Designing a Minibinder Against Cytochrome C

The starting design is a helical minibinder of 69 residues, modelled with its second and third helices and its C-terminal tail against cytochrome C from Pseudomonadota.

Target: MPPVTGPSVVSRDGGMRMPSDYRTRFQYLGAWTVAFADGEAKPGAGPAKEIHTVYASPGVIDAYRKTRRFPEGAILVKEVFHGVGAEMTTGQVSSAGDLVGWFLMVKDSKGRYPGNKLWGDGWGWAWFDADRPLQTTTVDYKAECLGCHVPAKANDWVYVNGYPPLGATAKPAPAQPNAEGAD

Starting design: MTDEARKERLRQEMLAALDDFFRNDSTDVPRSTFEAYIEFLLDSGESDERILDLFRRFVEAAKKGGHAI

Predicted structure:
């Protein structure tokens, strides 16, 4: 399951790069759309402002279904696209437009990269701009990535209920710190 | 100063910064996400300075929206 050397996803010191073959070798995990805010202009995007597609490296879906844990070296990839609107036989749709970039997570529960600020809380974390798949812009995962994942902490930091291939049996998240004044 | 008093002081500082952020900027990230992150940081074992630095950098990053898996 771990990346191989050469065009590998993780270098010896914990540096990460996009897996160049994820579209042909990984398995589709799920998709999300981001809606426009009320009143936001929607020039040409159709119903979805963004379309996010997520893939998992080979073997991850099967392992997760059996154990409810991500196996060591699991690679999760999120693609982020701008939406492009069209009228089609199914109605008004959005399809994937320009790629914005990728978010990469690589499972490591063994502390393999101590002192590397891209690794911790059981994962490596990296964002890549669409034109820079070999050089992440992420410098500190706790500052840049972790805050949006806090609600998913009970499920190993992943929003597993959004990914049907992982199975419908994801446990309810334990009580999160309640947002006071949650309006 | 007790650990709870320290946490409460830090919480109020971050909440005040968050109030200012929501008055002066916009984000797709809901306020409850920031509040959950505050509580996570307070339990993290990081120094006061590191907690505040992480929070400020997350607020800045959130102007671009969230990309969680």
């Amino acid at each position: 399951m771990p990346p191989v050397t050469g065009p590998s996803v993780v270098s010896r010191d914990g540096g990460m790069r996009m897996p160049s073959d994820y579209r042909t070798r990984f398995q589709y995990l799920g998709a999300w759309t981001v809606a426009f805010a009320d009143g936001e202009a929607k020039p040409g995007a159709g119903p979805a402002k963004e379309i996010h597609t997520v893939y998992a490296s080979p073997g991850v879906i099967d392992a997760y279904r059996k154990t409810r844990r991500f196996p060591e070296g699991a690679i999760l990839v999120k693609e982020v696209f701008h939406g492009v609107g069209a009228e089609m036989t199914t109605g008004q749709v959005s399809s994937a437009g320009d790629l914005v970039g990728w978010f990469l997570m690589v499972k490591d529960s063994k502390g393999r990269y101590p002192g590397n600020k891209l690794w911790g809380d059981g994962w490596g974390w990296a964002w890549f701009d669409a034109d820079r798949p070999l050089q992440t812009t992420t410098v500190d995962y706790k500052a840049e990535c972790l805050g949006c994942h806090v609600p998913a902490k009970a499920n190993d930091w992943v929003y597993v209920n959004g990914y049907p291939p992982l199975g419908a049996t994801a446990k309810p998240a334990p009580a999160q710190p309640n947002a006071e004044g949650a309006d | 100063m007790t650990d709870e008093a320290r946490k409460e002081r830090l919480r109020q500082e971050m909440l005040a910064a968050l109030d200012d952020f929501f008055r002066n900027d916009s984000t797709d990230v809901p306020r409850s996400t920031f509040e959950a992150y505050i509580e996570f940081l307070l339990d993290s074992g990081e120094s006061d300075e590191r907690i505040l630095d992480l929070f400020r950098r997350f607020v800045e990053a959130a102007k671009k929206g969230g990309h969680a898996i």

The binder's Tyr37, Phe40, Leu54 and Phe58 lie along the target helix running from Lys142 to Val150. Its Asp28 and Glu46 form salt bridges with the target's Lys49 and Lys142, and its Arg50 and Arg57 with Asp140. The tail, His67 to Ile69, reaches the target's strands.

Every structure and outcome here is a computed prediction, untested by experiment. All mutations are in the binder, and each design is made from the best so far, the incumbent.

Problem. Compare the starting design with one carrying Phe40Ser in helix 2 and Ala68Lys in the tail. Which is predicted to bind more tightly?

Solution. The starting design, by far. The variant cannot be placed reliably on the target, so its contacts are unknown. Serine probably cannot cover the target's Leu146, Val150, Lys153 and Trp157 as Phe40 does, and lysine may crowd the spot Ala68 occupies beside Cys148, His149 and Tyr159.

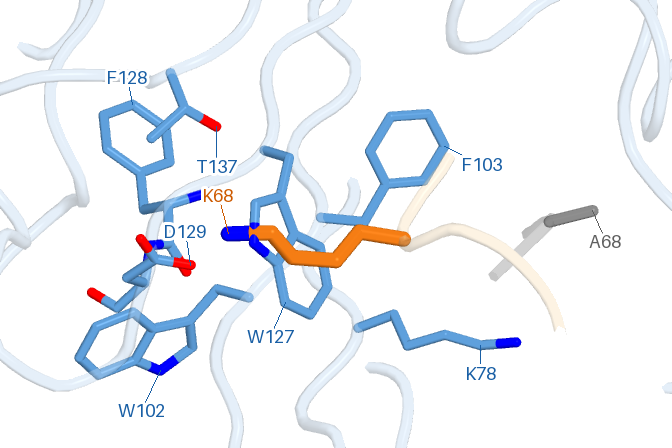
Ala68Lys laid onto the earlier pose, with the old side chain gray, the new one orange and target residues, including Lys78, Phe103 and Trp127, blue. Each close-up shows one of several predicted models, with close polar atoms joined by dashes; some don't hold up in repeat predictions, and the text doesn't count them.

Problem. Should we worry that Ala61His, in helix 3, might wreck binding?

Solution. No, it is predicted to enhance it. Alanine has no lasting contact, whereas the longer histidine reaches the target's Glu144, and the binder's Phe58 now also meets Ala143. A polar ring plausibly suits this acidic neighbour. This design becomes the incumbent.

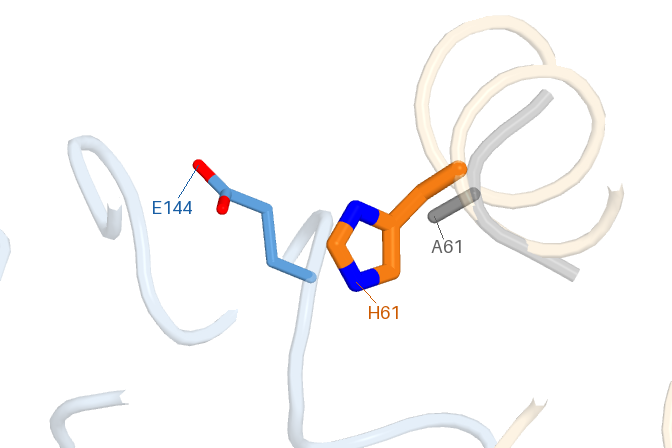
Ala61His with the target's Glu144.

Problem. What does Phe40His, together with Arg56Ala and Ala62Ser in helix 3, do to binding?

Solution. It improves predicted binding, and all three are carried forward. His40 retains the target's Leu146, Val150 and Trp157 but gives up Lys153, while the binder's His61 gains a hydrogen bond to the backbone of Glu144. Positions 56 and 62 stay clear of the target before and after. A smaller ring evidently fits at 40, but no single mutation can take the credit.

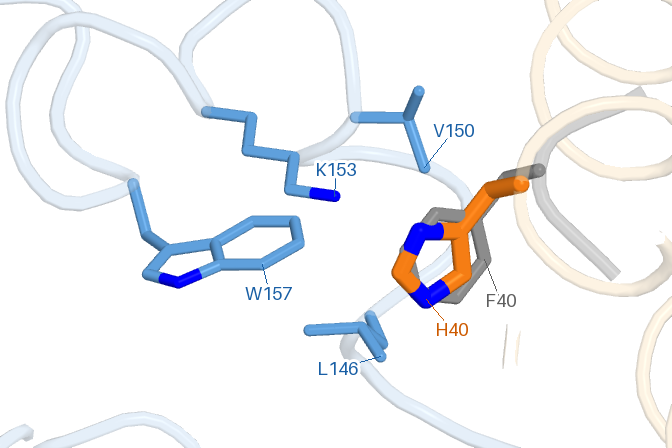
Phe40His with the target's Leu146, Val150, Lys153 and Trp157.

Problem. Which should bind more tightly, the incumbent or a design with Glu39Tyr in helix 2 and Leu54Asn in helix 3?

Solution. The incumbent, by a wide predicted margin. Leu54 rests against the target's Lys142 and Ala143, whereas the polar asparagine only grazes Lys142. Neither residue at 39 engages the target, so lost nonpolar contact at 54 is the likelier cause.

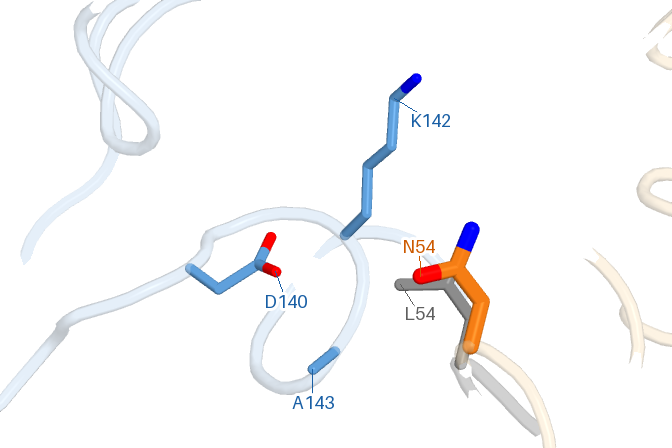
Leu54Asn with the target's Asp140, Lys142 and Ala143.

Problem. Is there reason to fear Arg57Glu with Phe58Met, both in helix 3?

Solution. Yes, binding is predicted to worsen greatly. Glu57 still touches the target's Ala143, but an acid cannot keep the salt bridge to Asp140. Met58 retains Gly147 and loses Ala143 and Cys148. The binder's Asp28 also loses its bridge to Lys49, and new helix 2 contacts apparently fail to compensate.

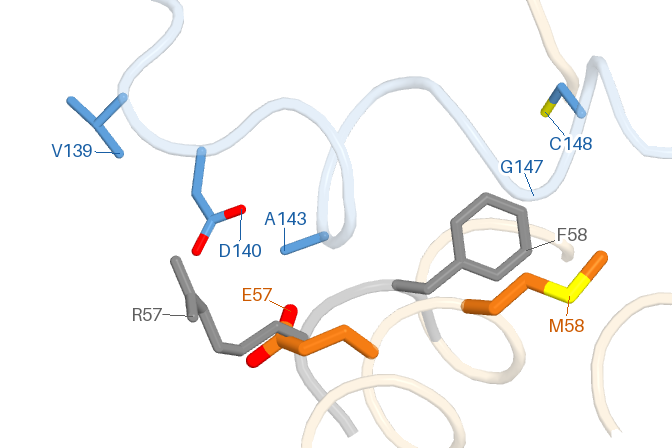
Arg57Glu and Phe58Met with the target's Asp140, Ala143, Gly147 and Cys148.

Problem. How does Phe22Leu, in helix 1, affect binding?

Solution. It leaves predicted binding about the same, and the incumbent stays. Neither side chain has a steady contact with the target, which fits the result.

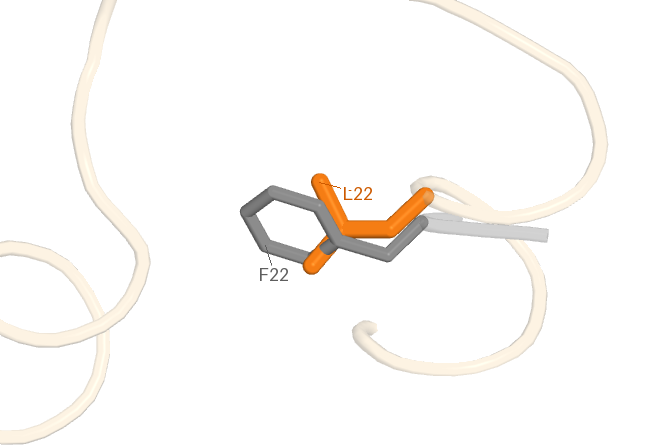
Phe22Leu, with no target residue near enough to draw.

Problem. Set the loop mutations Glu46Arg, Ala68Thr and Ile69Thr against the incumbent. Which design do the predictions prefer?

Solution. The incumbent, strongly; the variant finds no dependable binding position. Arginine would face the target's Lys142 with a like charge where Glu46 has a salt bridge. Threonine is bulkier than Ala68, and smaller and more polar than Ile69, which nestles among the target's Leu76, Lys78, Phe103, Met105 and Tyr163. Any of these could contribute.

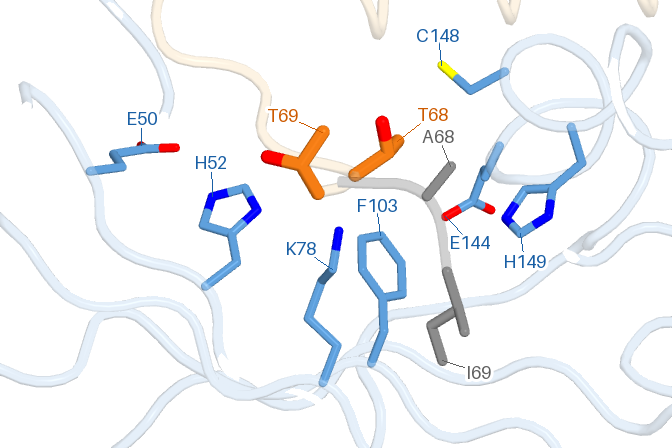
Ala68Thr and Ile69Thr laid onto the earlier pose, near the target's Lys78, Phe103, Cys148 and His149.

Problem. Might Arg57Leu with Ile69Phe spoil binding?

Solution. Yes, it is predicted to weaken. Leu57 keeps the target's Ala143 but cannot pair with Asp140. Phe69 touches only Phe103, losing the rest of the pocket and the backbone hydrogen bonds to His149, Tyr159 and Tyr163. The pocket seems to need the right shape as well as a nonpolar occupant.

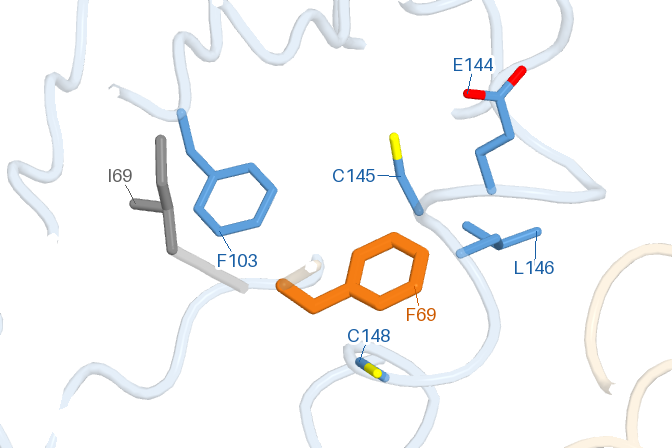
Ile69Phe, with the old binder laid onto the new pose, near the target's Phe103, Glu144 and Cys148.

Problem. What does Arg57Leu do when paired with Arg11Gln in helix 1?

Solution. The pair severely impairs predicted binding. Position 11 is away from the target in both designs, so suspicion falls on Leu57, which again keeps Ala143 and loses Asp140. The contacts do not explain why this pair fares worse than the previous one.

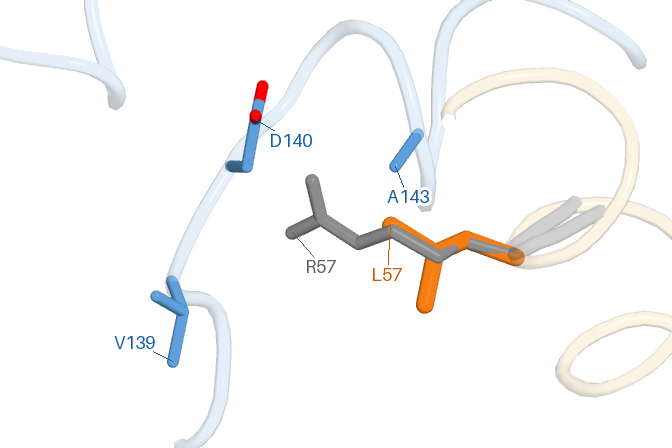
Arg57Leu with the target's Val139, Asp140 and Ala143.

Problem. Compare the incumbent with a design carrying His40Met, Ala68Gln and Ile69Ala. Which holds the target more tightly?

Solution. The incumbent is predicted to, by a long way. Met40 preserves the histidine's contacts, but Gln68 leaves the target, Ala69 meets only the target's Phe103 and Cys145, and the binder shifts. The dislodged tail is the probable cause.

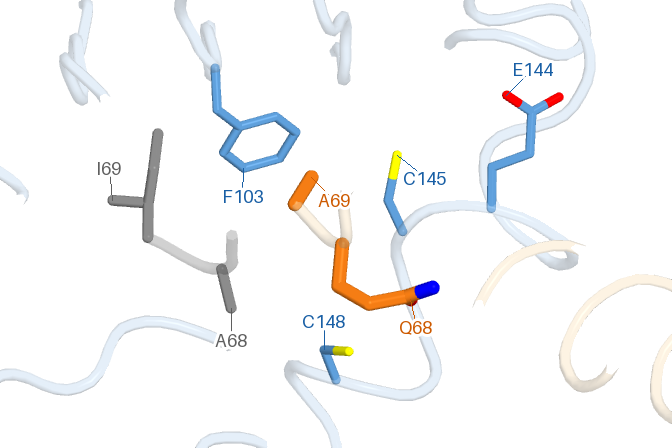
Ala68Gln and Ile69Ala, with the old binder laid onto the new pose, near the target's Phe103, Cys145 and Cys148.

Problem. Should Ala17Met in helix 1 and Ala36Val in helix 2 concern us?

Solution. No, binding is expected to improve, and both join the incumbent. Ala36 merely brushes the target's Val150, while the larger valine sits against it, and the binder's Tyr37 gains Leu146 and Val150. Fuller cover of this nonpolar patch may outweigh His40 losing Leu146 and His61 losing its hydrogen bond. Position 17 makes no steady contact either way, though an indirect effect remains possible.

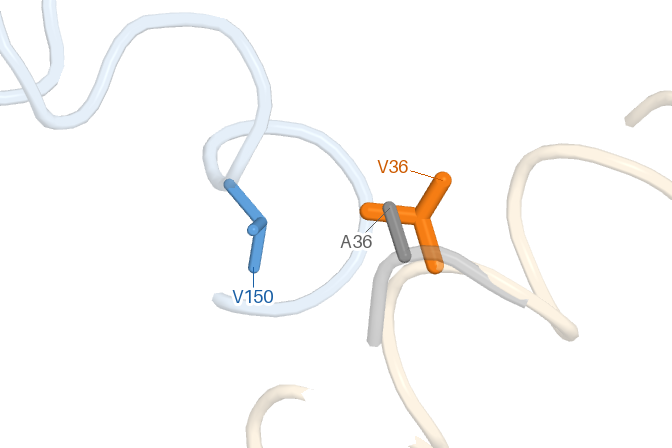
Ala36Val with the target's Val150.

Problem. What does Ile69Asn alone do to binding?

Solution. It impairs predicted binding. Asparagine gives up isoleucine's pocket and backbone hydrogen bonds, only skimming the target's Lys78, Glu144 and Cys148. The binder shifts, its Tyr37 losing Leu146 and Val150 and its His67 losing Val80. This single mutation suggests that Ile69 helps hold the whole binder in place.

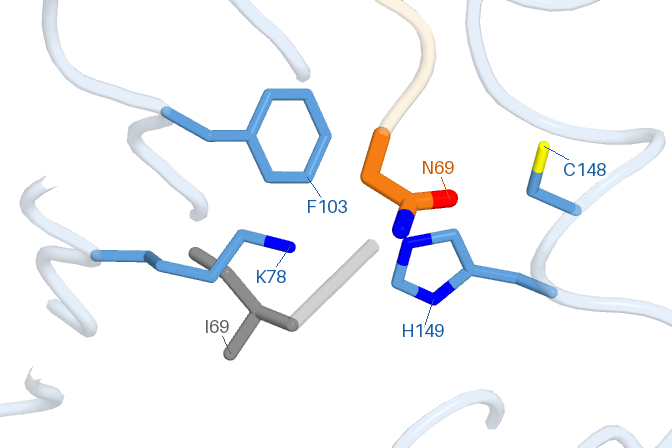
Ile69Asn, with the old binder laid onto the new pose, near the target's Lys78, Phe103, Cys148 and His149.

Problem. Which is expected to bind more tightly, the incumbent or a design with Leu54Gln and His61Phe?

Solution. The incumbent, and the gap is large. Gln54 keeps the target's Lys142 but loses Ala143, and the binder's Arg50 loses its bridge to Asp140. Phe61 still meets Glu144, though without histidine's polar atoms. A polar residue at 54 again looks unwelcome, but Phe61 may share the blame.

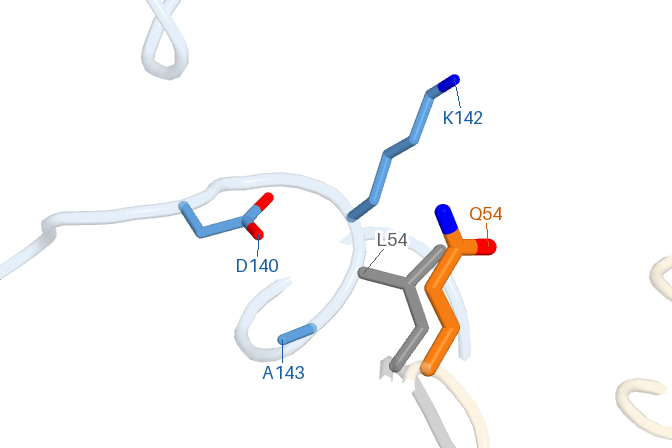
Leu54Gln with the target's Asp140, Lys142 and Ala143.

Problem. Could His40Ala with Glu46Val harm binding?

Solution. Yes, the prediction is weaker binding. Ala40 still touches the target's Val150 but falls short of Trp157, and the uncharged Val46 forfeits the salt bridge to Lys142. The binder's Tyr37 also loses Leu146. Either mutation could be responsible.

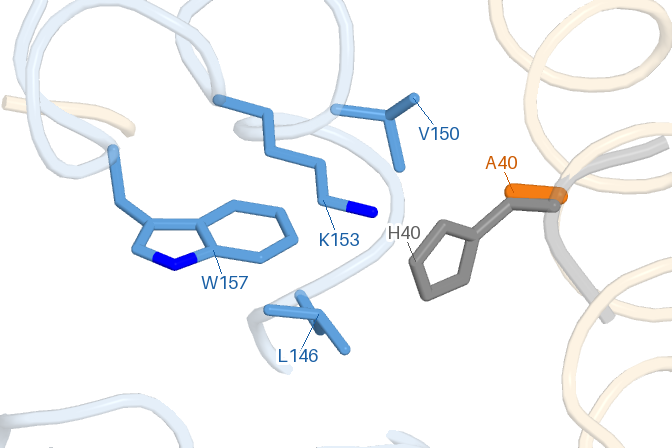
His40Ala with the target's Leu146, Val150, Lys153 and Trp157.

Problem. What is the combined effect of Tyr37Phe, Arg57Leu and Phe58Ala?

Solution. Predicted binding falls sharply. Phe37 keeps the target's Leu146, Gly147 and Val150 but, lacking a hydroxyl, loses the hydrogen bond to the backbone of Lys142. Leu57 again loses Asp140, and Ala58 retains Ala143 without reaching Gly147 or Cys148. These losses cannot be weighed separately.

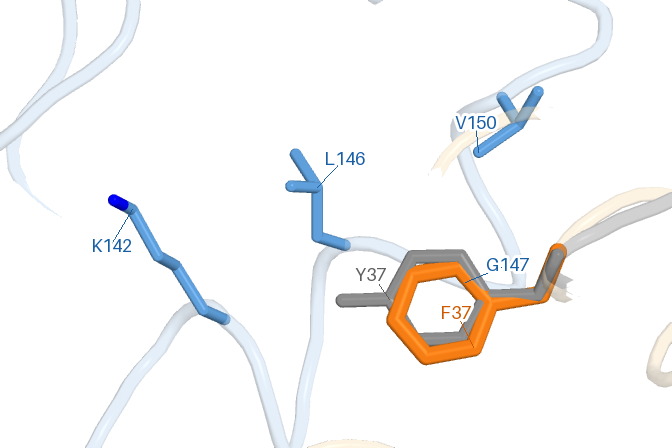
Tyr37Phe with the target's Lys142, Leu146, Gly147 and Val150.

The best design overall carries Ala17Met, Ala36Val, Phe40His, Arg56Ala, Ala61His and Ala62Ser. It is predicted to bind far better than the start, with a confidently modelled interface.

Final design: MTDEARKERLRQEMLAMLDDFFRNDSTDVPRSTFEVYIEHLLDSGESDERILDLFARFVEHSKKGGHAI

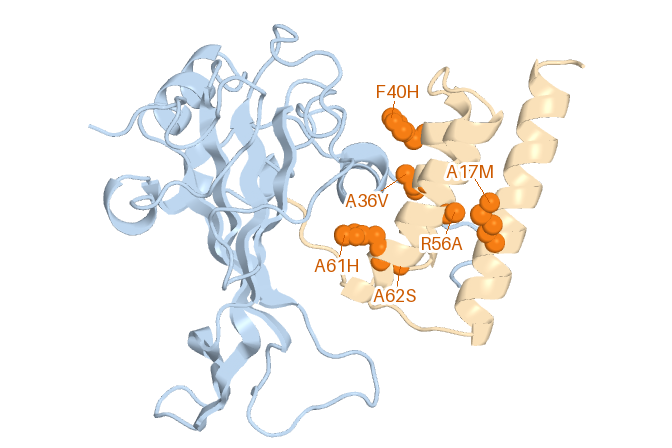
The final complex, with the target pale blue, the binder pale orange and side chains that differ from the start as orange spheres.

What, then, does this target want? Along its helix, the predictions favor nonpolar cover from the binder's Val36, Leu54 and Phe58, with Tyr37 adding a hydrogen bond, a ring at 40 reaching Trp157, and histidine at 61 beside Glu144. They favor complementary charges, with the binder's Arg57 facing Asp140 and its Glu46 facing Lys142. In the tail, they favor a small residue at 68 and isoleucine filling the pocket from 69.

Only His61 and Ile69 have support from single mutations, so the other preferences are less certain. On these predictions, avoid polar residues at 54, removing or reversing the charges at 46 and 57, very small residues at 40 or 58, bulk at 68, and smaller, polar or aromatic replacements for Ile69.